Biochemist: The target is fucosyltransferase from Helicobacter pylori.

Target sequence: MRVNYDDLRVNYDDLRVNYDDLRVNYDDLRVNYGDLRVNYDRLLQNASPLLELSQNTTFKIYRKAYQKSLPLLRTIRRWVKKLGL

Starting binder sequence: SFDKFIADQKAIFENSKSLEEALDSLEKLYKANELPPQFSPISRDFLETAVTEGLSDREFEELGSETIFSKVVVLEKNAPEKFQALADEFDHD

Predicted complex (target, then binder):
Amino acid sequence: MRVNYDDLRVNYDDLRVNYDDLRVNYDDLRVNYGDLRVNYDRLLQNASPLLELSQNTTFKIYRKAYQKSLPLLRTIRRWVKKLGL
Amino acid sequence: SFDKFIADQKAIFENSKSLEEALDSLEKLYKANELPPQFSPISRDFLETAVTEGLSDREFEELGSETIFSKVVVLEKNAPEKFQALADEFDHD
């Protein structure tokens, strides 16, 4: 009668495992990016003066840009929640 | 100015009712500012991830920070005149 229930459950389980694997890989990428940025900053402390000056300027501009962008990021967060997704 | 650019982007999201409407409006804003879409602080990849992935508040803020960092690096490398103008603006703050 309901001949394919076991096949459907196996297919759902496979999809769930694949989704969980993608989520774990995405989370790992985000953590590795954070670690890379910290390690990059440490390397800047030991790099040549010219490289250190360039990267200090870039990082300084990034920090200011991020601070000024916070209201935009919060607006986008509210907008995402309004879409109900 | 950077502050105006931020305000214009906020207005897009306050008025947009869908992801595609927001992306279309952002593309027009970036073209009006002579920026390629790839140099935007807010990208299609960022918005699609934020809409589709059930991110926590912390995860959303970290994704936003990473996106802005990447775009500032790309701006400095590929549009140094605009990067310097931004740096000069920030020095007057």

Structural biologist: Every structure and binding outcome here is a computed prediction, untested by experiment.

Biochemist: What does I42E do to the binder?

Structural biologist: It makes a far poorer predicted binder. I42, in the binder's third helix, rests against the target's L72 and I76, and with glutamate there the complex has no reliable pose. Those hydrocarbon side chains probably offer a charge no compensation for losing its surrounding water. The starting design remains the baseline.

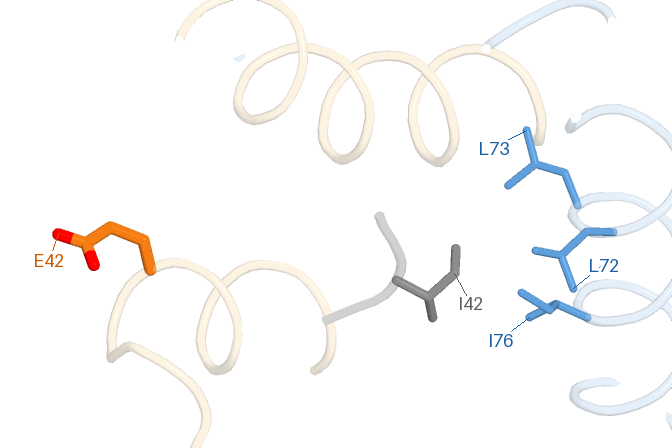
I42E beside target L72, L73 and I76, with the old side chain gray, the new one orange and target residues blue. Throughout, dashed lines are the polar contacts of just the one model drawn; the discussion ignores those that don't recur across predictions.

Biochemist: And the opposite charge, I42R?

Structural biologist: That is also expected to hurt badly. The isoleucine's fit against target L72 and I76 again gives way to an uncertain complex. Since both signs fare poorly, I infer that this nonpolar patch dislikes a charged neighbor.

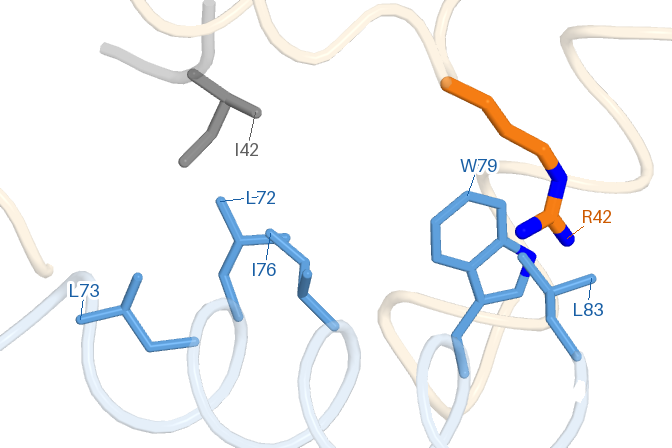
I42R with target L72, L73, I76, W79 and L83.

Biochemist: How does F60H fare?

Structural biologist: It is far inferior by the score. From the binder's fourth helix, F60 lies against target L73, I76 and R77, while the histidine variant cannot be placed with confidence. Histidine keeps a ring, but a smaller, more polar one, which likely covers this greasy surface less well.

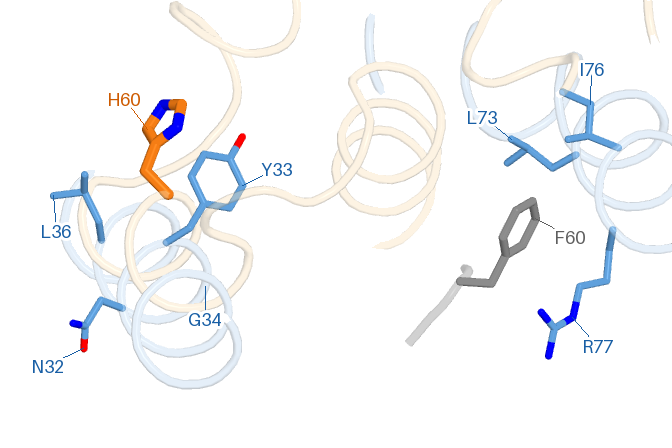
F60H with nearby target residues, including L73, I76 and R77.

Biochemist: What about H92N?

Structural biologist: The score is essentially unchanged, so the baseline stays. Position 92 is in the binder's fifth helix, near the chain's end, and neither histidine nor asparagine makes a lasting target contact.

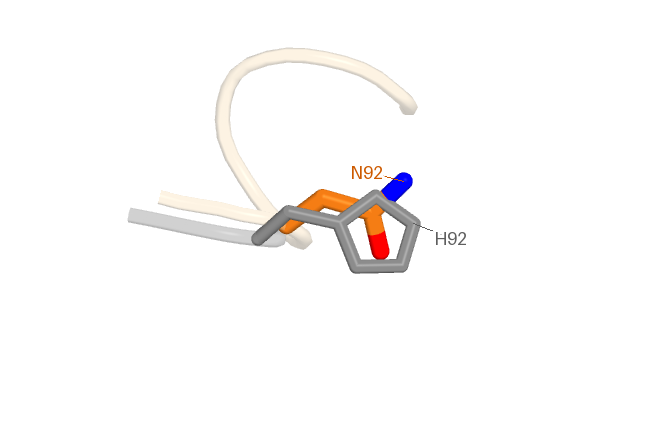
H92N, with no target residue close enough to be drawn.

Biochemist: Does G64A make a difference?

Structural biologist: It is expected neither to help nor to hurt. G64, in the binder's fourth helix, only grazes target L73, whereas alanine's methyl group packs against it. Meanwhile binder I68 loses contact with target A65, so the effects may cancel. We keep glycine.

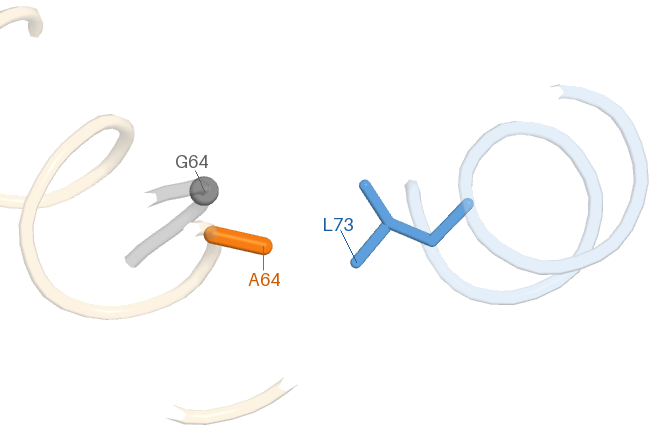
G64A beside target L73.

Biochemist: What happens with F60E?

Structural biologist: The result is a much poorer predicted binder. No dependable pose replaces the phenylalanine's packing against target L73, I76 and R77. One might imagine glutamate pairing with that arginine, but together with histidine, it suggests that this position needs a broad hydrophobic surface.

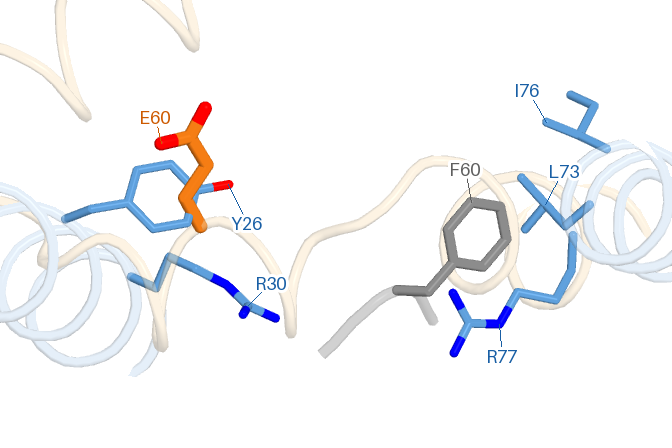
F60E with target Y26, R30, L73, I76 and R77.

Biochemist: Where does D45H leave us?

Structural biologist: With a better predicted binder, which becomes the baseline. Neither residue at this position in the binder's third helix holds a steady target contact, but the surroundings shift. Binder S16 gains packing on target W79, and binder E61 forms a salt bridge with target R74. The binder's I42, F46 and I68 lose contact with the target's L72, I76 and A65, respectively. That mixed exchange doesn't clearly explain the gain.

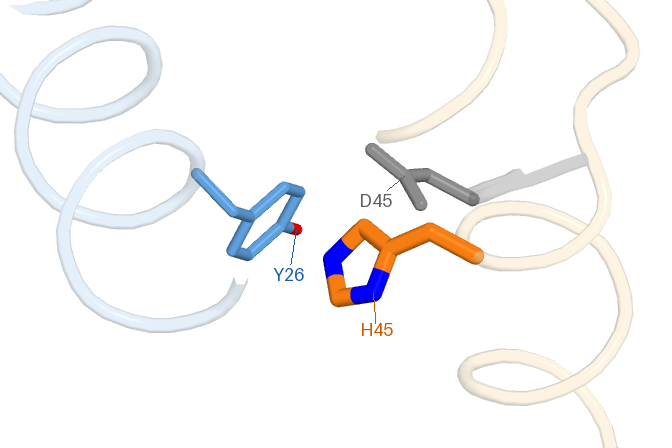
D45H near target Y26.

Biochemist: Starting from that baseline, what does Q9V do?

Structural biologist: It is expected to hurt. In the binder's first helix, glutamine and valine both touch target L72. The binder's K10, L19 and I68 gain packing on the target's T75, W79 and A65, respectively. However, binder F13 loses its contact with target L72 and its backbone hydrogen bond to target W79, and binder S16 no longer packs on that tryptophan. Valine, branched close to the backbone, may change how the helix sits.

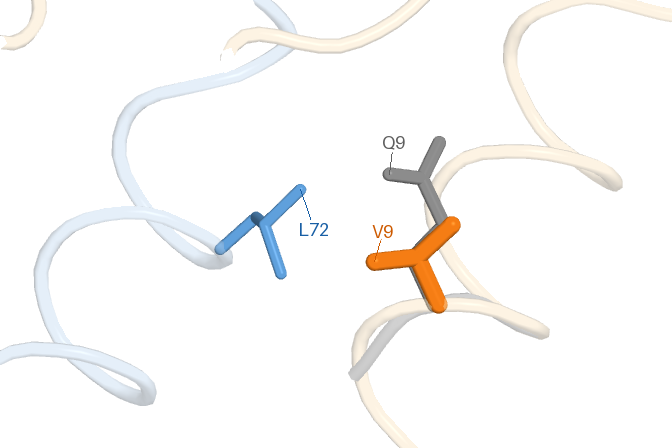
Q9V beside target L72.

Biochemist: How about E61R?

Structural biologist: By the score, it is greatly inferior. E61, in the binder's fourth helix, pairs with target R74 in the baseline, and reversing its charge leaves the binding arrangement unresolved. Arginine removes that salt bridge and would plausibly be repelled by a target helix rich in positive charge.

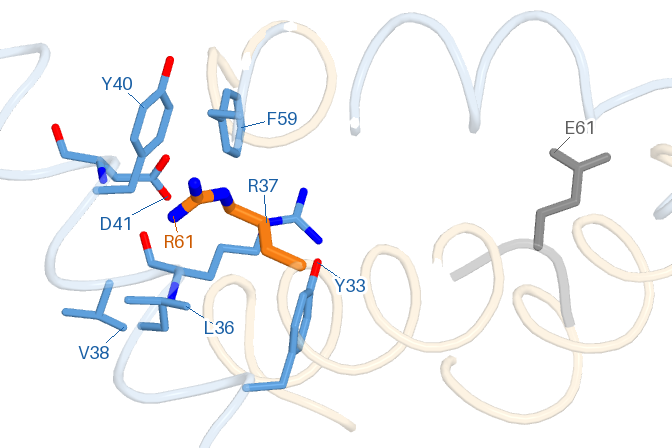
E61R with nearby target residues, including Y33, L36, R37 and F59.

Biochemist: And K17A?

Structural biologist: It comes out about level, and the baseline keeps lysine. This residue, in the loop after the binder's first helix, only brushes target L83, as does alanine. The long, charged side chain appears to contribute little.

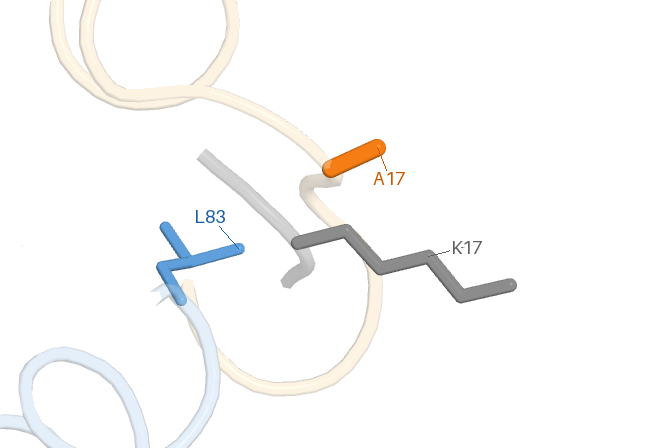
K17A near target L83.

Biochemist: What comes of Q9F?

Structural biologist: A far poorer predicted binder. The ring keeps glutamine's contact with target L72 and reaches target I76. Binder F13 also gains target T75, and binder F46 gains target L73 and I76. But the start of the first helix loses contacts: binder F2 with target A65, binder I6 with target S69, and the salt bridge from binder D3 to target K68. As with valine, a more hydrophobic residue seems to disturb the helix's seating, so extra local packing can be costly elsewhere.

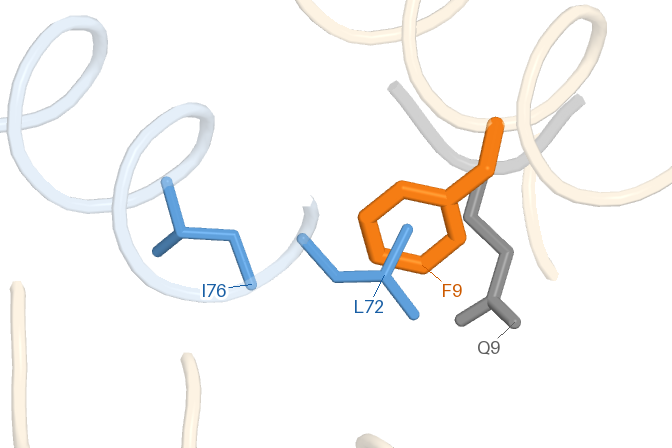
Q9F beside target L72 and I76.

Biochemist: What is the outcome for P41D?

Structural biologist: It is superior by the score and joins D45H in the baseline. Proline, in the binder's third helix, has no persistent target contact, while aspartate packs against target L22. Binder F46 gains target L73 and I76, and binder I68 regains target A65. In exchange, binder I42 leaves target I76, and target W79 loses its backbone hydrogen bond with binder F13 and its packing with binder S16. Aspartate is an unusual partner for leucine, so the benefit may come from removing proline's backbone constraint and letting the helix settle.

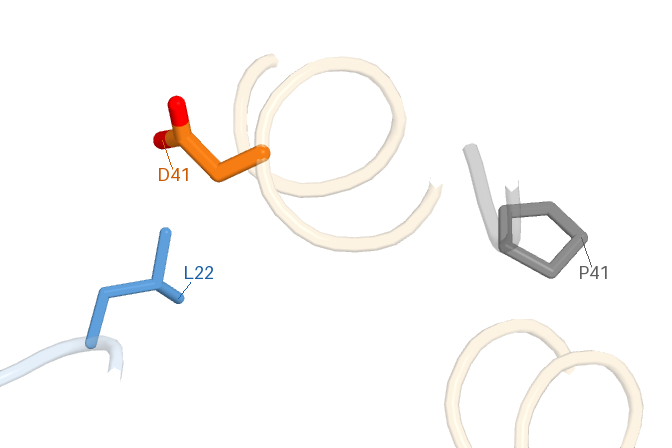
P41D beside target L22.

Biochemist: On that baseline, how does N33L do?

Structural biologist: It is expected to hurt a great deal. N33, in the binder's second helix, has no steady contact with the target, yet the leucine variant yields no trustworthy pose. The contacts don't explain this, though asparagine might support the binder's own fold where the helix ends.

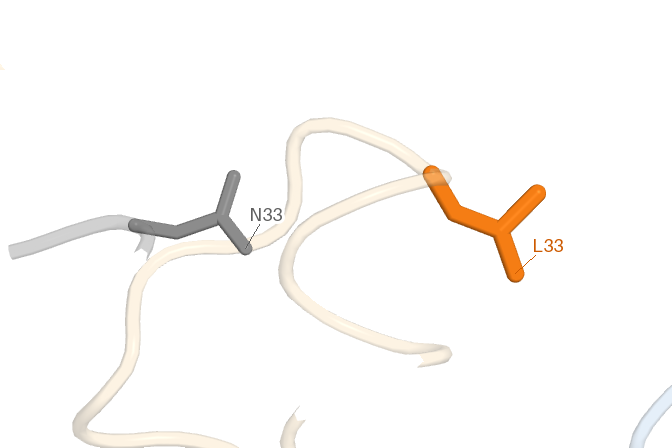
N33L, with no target residue close enough to be drawn.

Biochemist: And E34D?

Structural biologist: It is about as good a predicted binder as the baseline, which stands. Neither acidic residue engages the target consistently from this binder loop. A salt bridge between binder D91 and target K60 disappears, apparently at little cost.

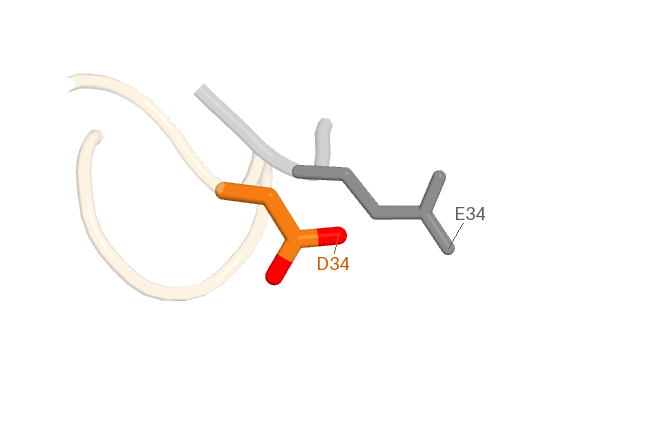
E34D, with no target residue near enough to be shown.

Biochemist: What does D41M give?

Structural biologist: Much the same score, so aspartate stays. Methionine also packs on target L22, and the bridge from binder D91 to target K60 again drops out. Since an acidic and a hydrophobic residue perform alike, the earlier gain probably owes little to charge. Either reaching the leucine or removing proline could account for it.

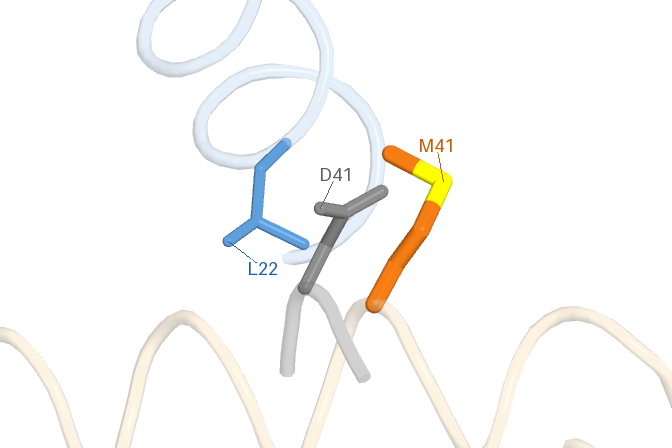
D41M beside target L22.

Biochemist: How does E14Q turn out?

Structural biologist: It is a much poorer predicted binder. E14, in the binder's first helix, has only a glancing contact with target T75, and with glutamine the docking becomes uncertain. That faint contact hardly explains the drop. The side chains have similar shapes, so the negative charge may matter, either within the binder or in attracting the target's basic helix.

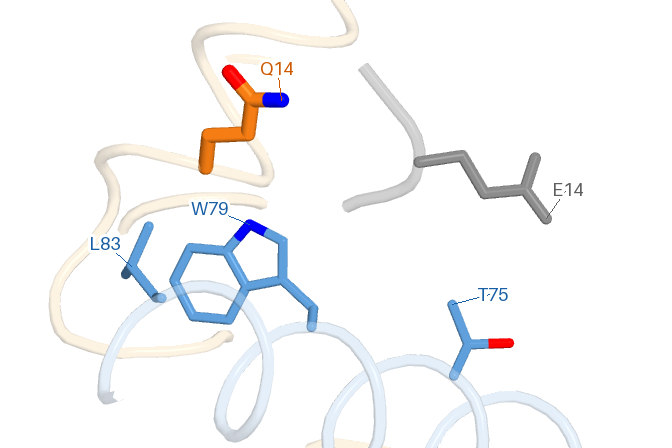
E14Q with target T75, W79 and L83.

Biochemist: What about S56I?

Structural biologist: That is expected to hurt severely. S56, in the loop before the binder's fourth helix, only skims target R77, and the isoleucine variant has no convincing pose. The flanking binder residues, L55 and D57, both engage that arginine in the starting design. Serine often caps the start of a helix, which isoleucine cannot do, so the change might displace those neighbors.

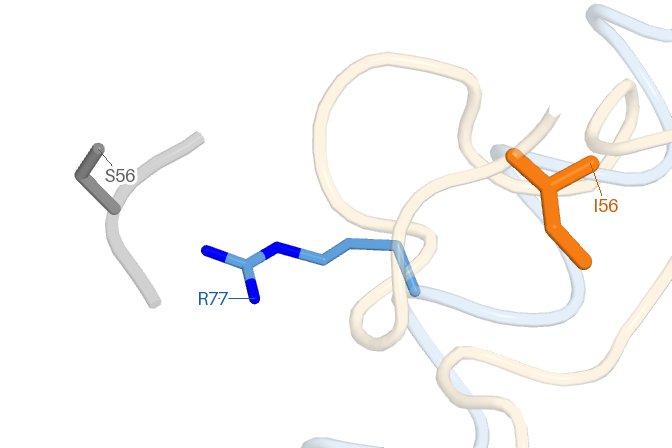
S56I near target R77.

Biochemist: Which design is best overall?

Structural biologist: The one carrying P41D + D45H. It is a far better predicted binder than the starting design, and its interface is modelled with confidence. In this complex, binder H45 does pack against target Y26, with binder D41 against target L22.

Its sequence is: SFDKFIADQKAIFENSKSLEEALDSLEKLYKANELPPQFSDISRHFLETAVTEGLSDREFEELGSETIFSKVVVLEKNAPEKFQALADEFDHD

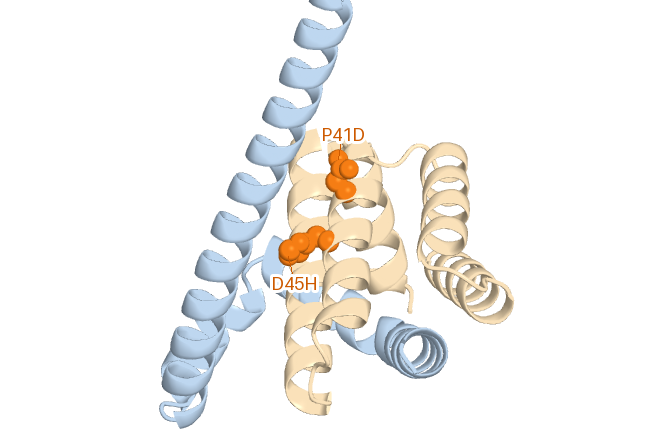
The whole final complex, with the target pale blue, the binder pale orange and the side chains changed by P41D + D45H as orange spheres.

Biochemist: So what does this target want from a binder?

Structural biologist: The predictions favor hydrophobic cover along the target helix running from about T57 to V80. The binder's F13, F46 and F60 surround target I76 and between them reach target L72, L73 and W79. Further along, binder I68, F69 and V72 gather around target Y62, while binder F83, L86, A87 and F90 cover target I61. Of these, only F60 is probed directly, and both polar replacements are expected to hurt badly.

Around that core, the models favor acidic residues facing the target's positive charges. Binder D3 and D93 pair with target K68, binder D57 with target R77 and K81, and binder E66 with target R30. Hydrogen bonds join binder S65 to target Y62 and binder E76 to target T58. In the binder's third helix, histidine is preferred over aspartate at 45, and position 41 accepts aspartate or methionine in place of proline.

The predictions argue against a charge at binder position 42, valine or phenylalanine in place of Q9, and arginine in place of E61, even though I42 and E61 have no steady target contact in the final model. They also favor keeping the binder's E14, N33 and S56, so a residue that scarcely meets the target is not automatically free to change.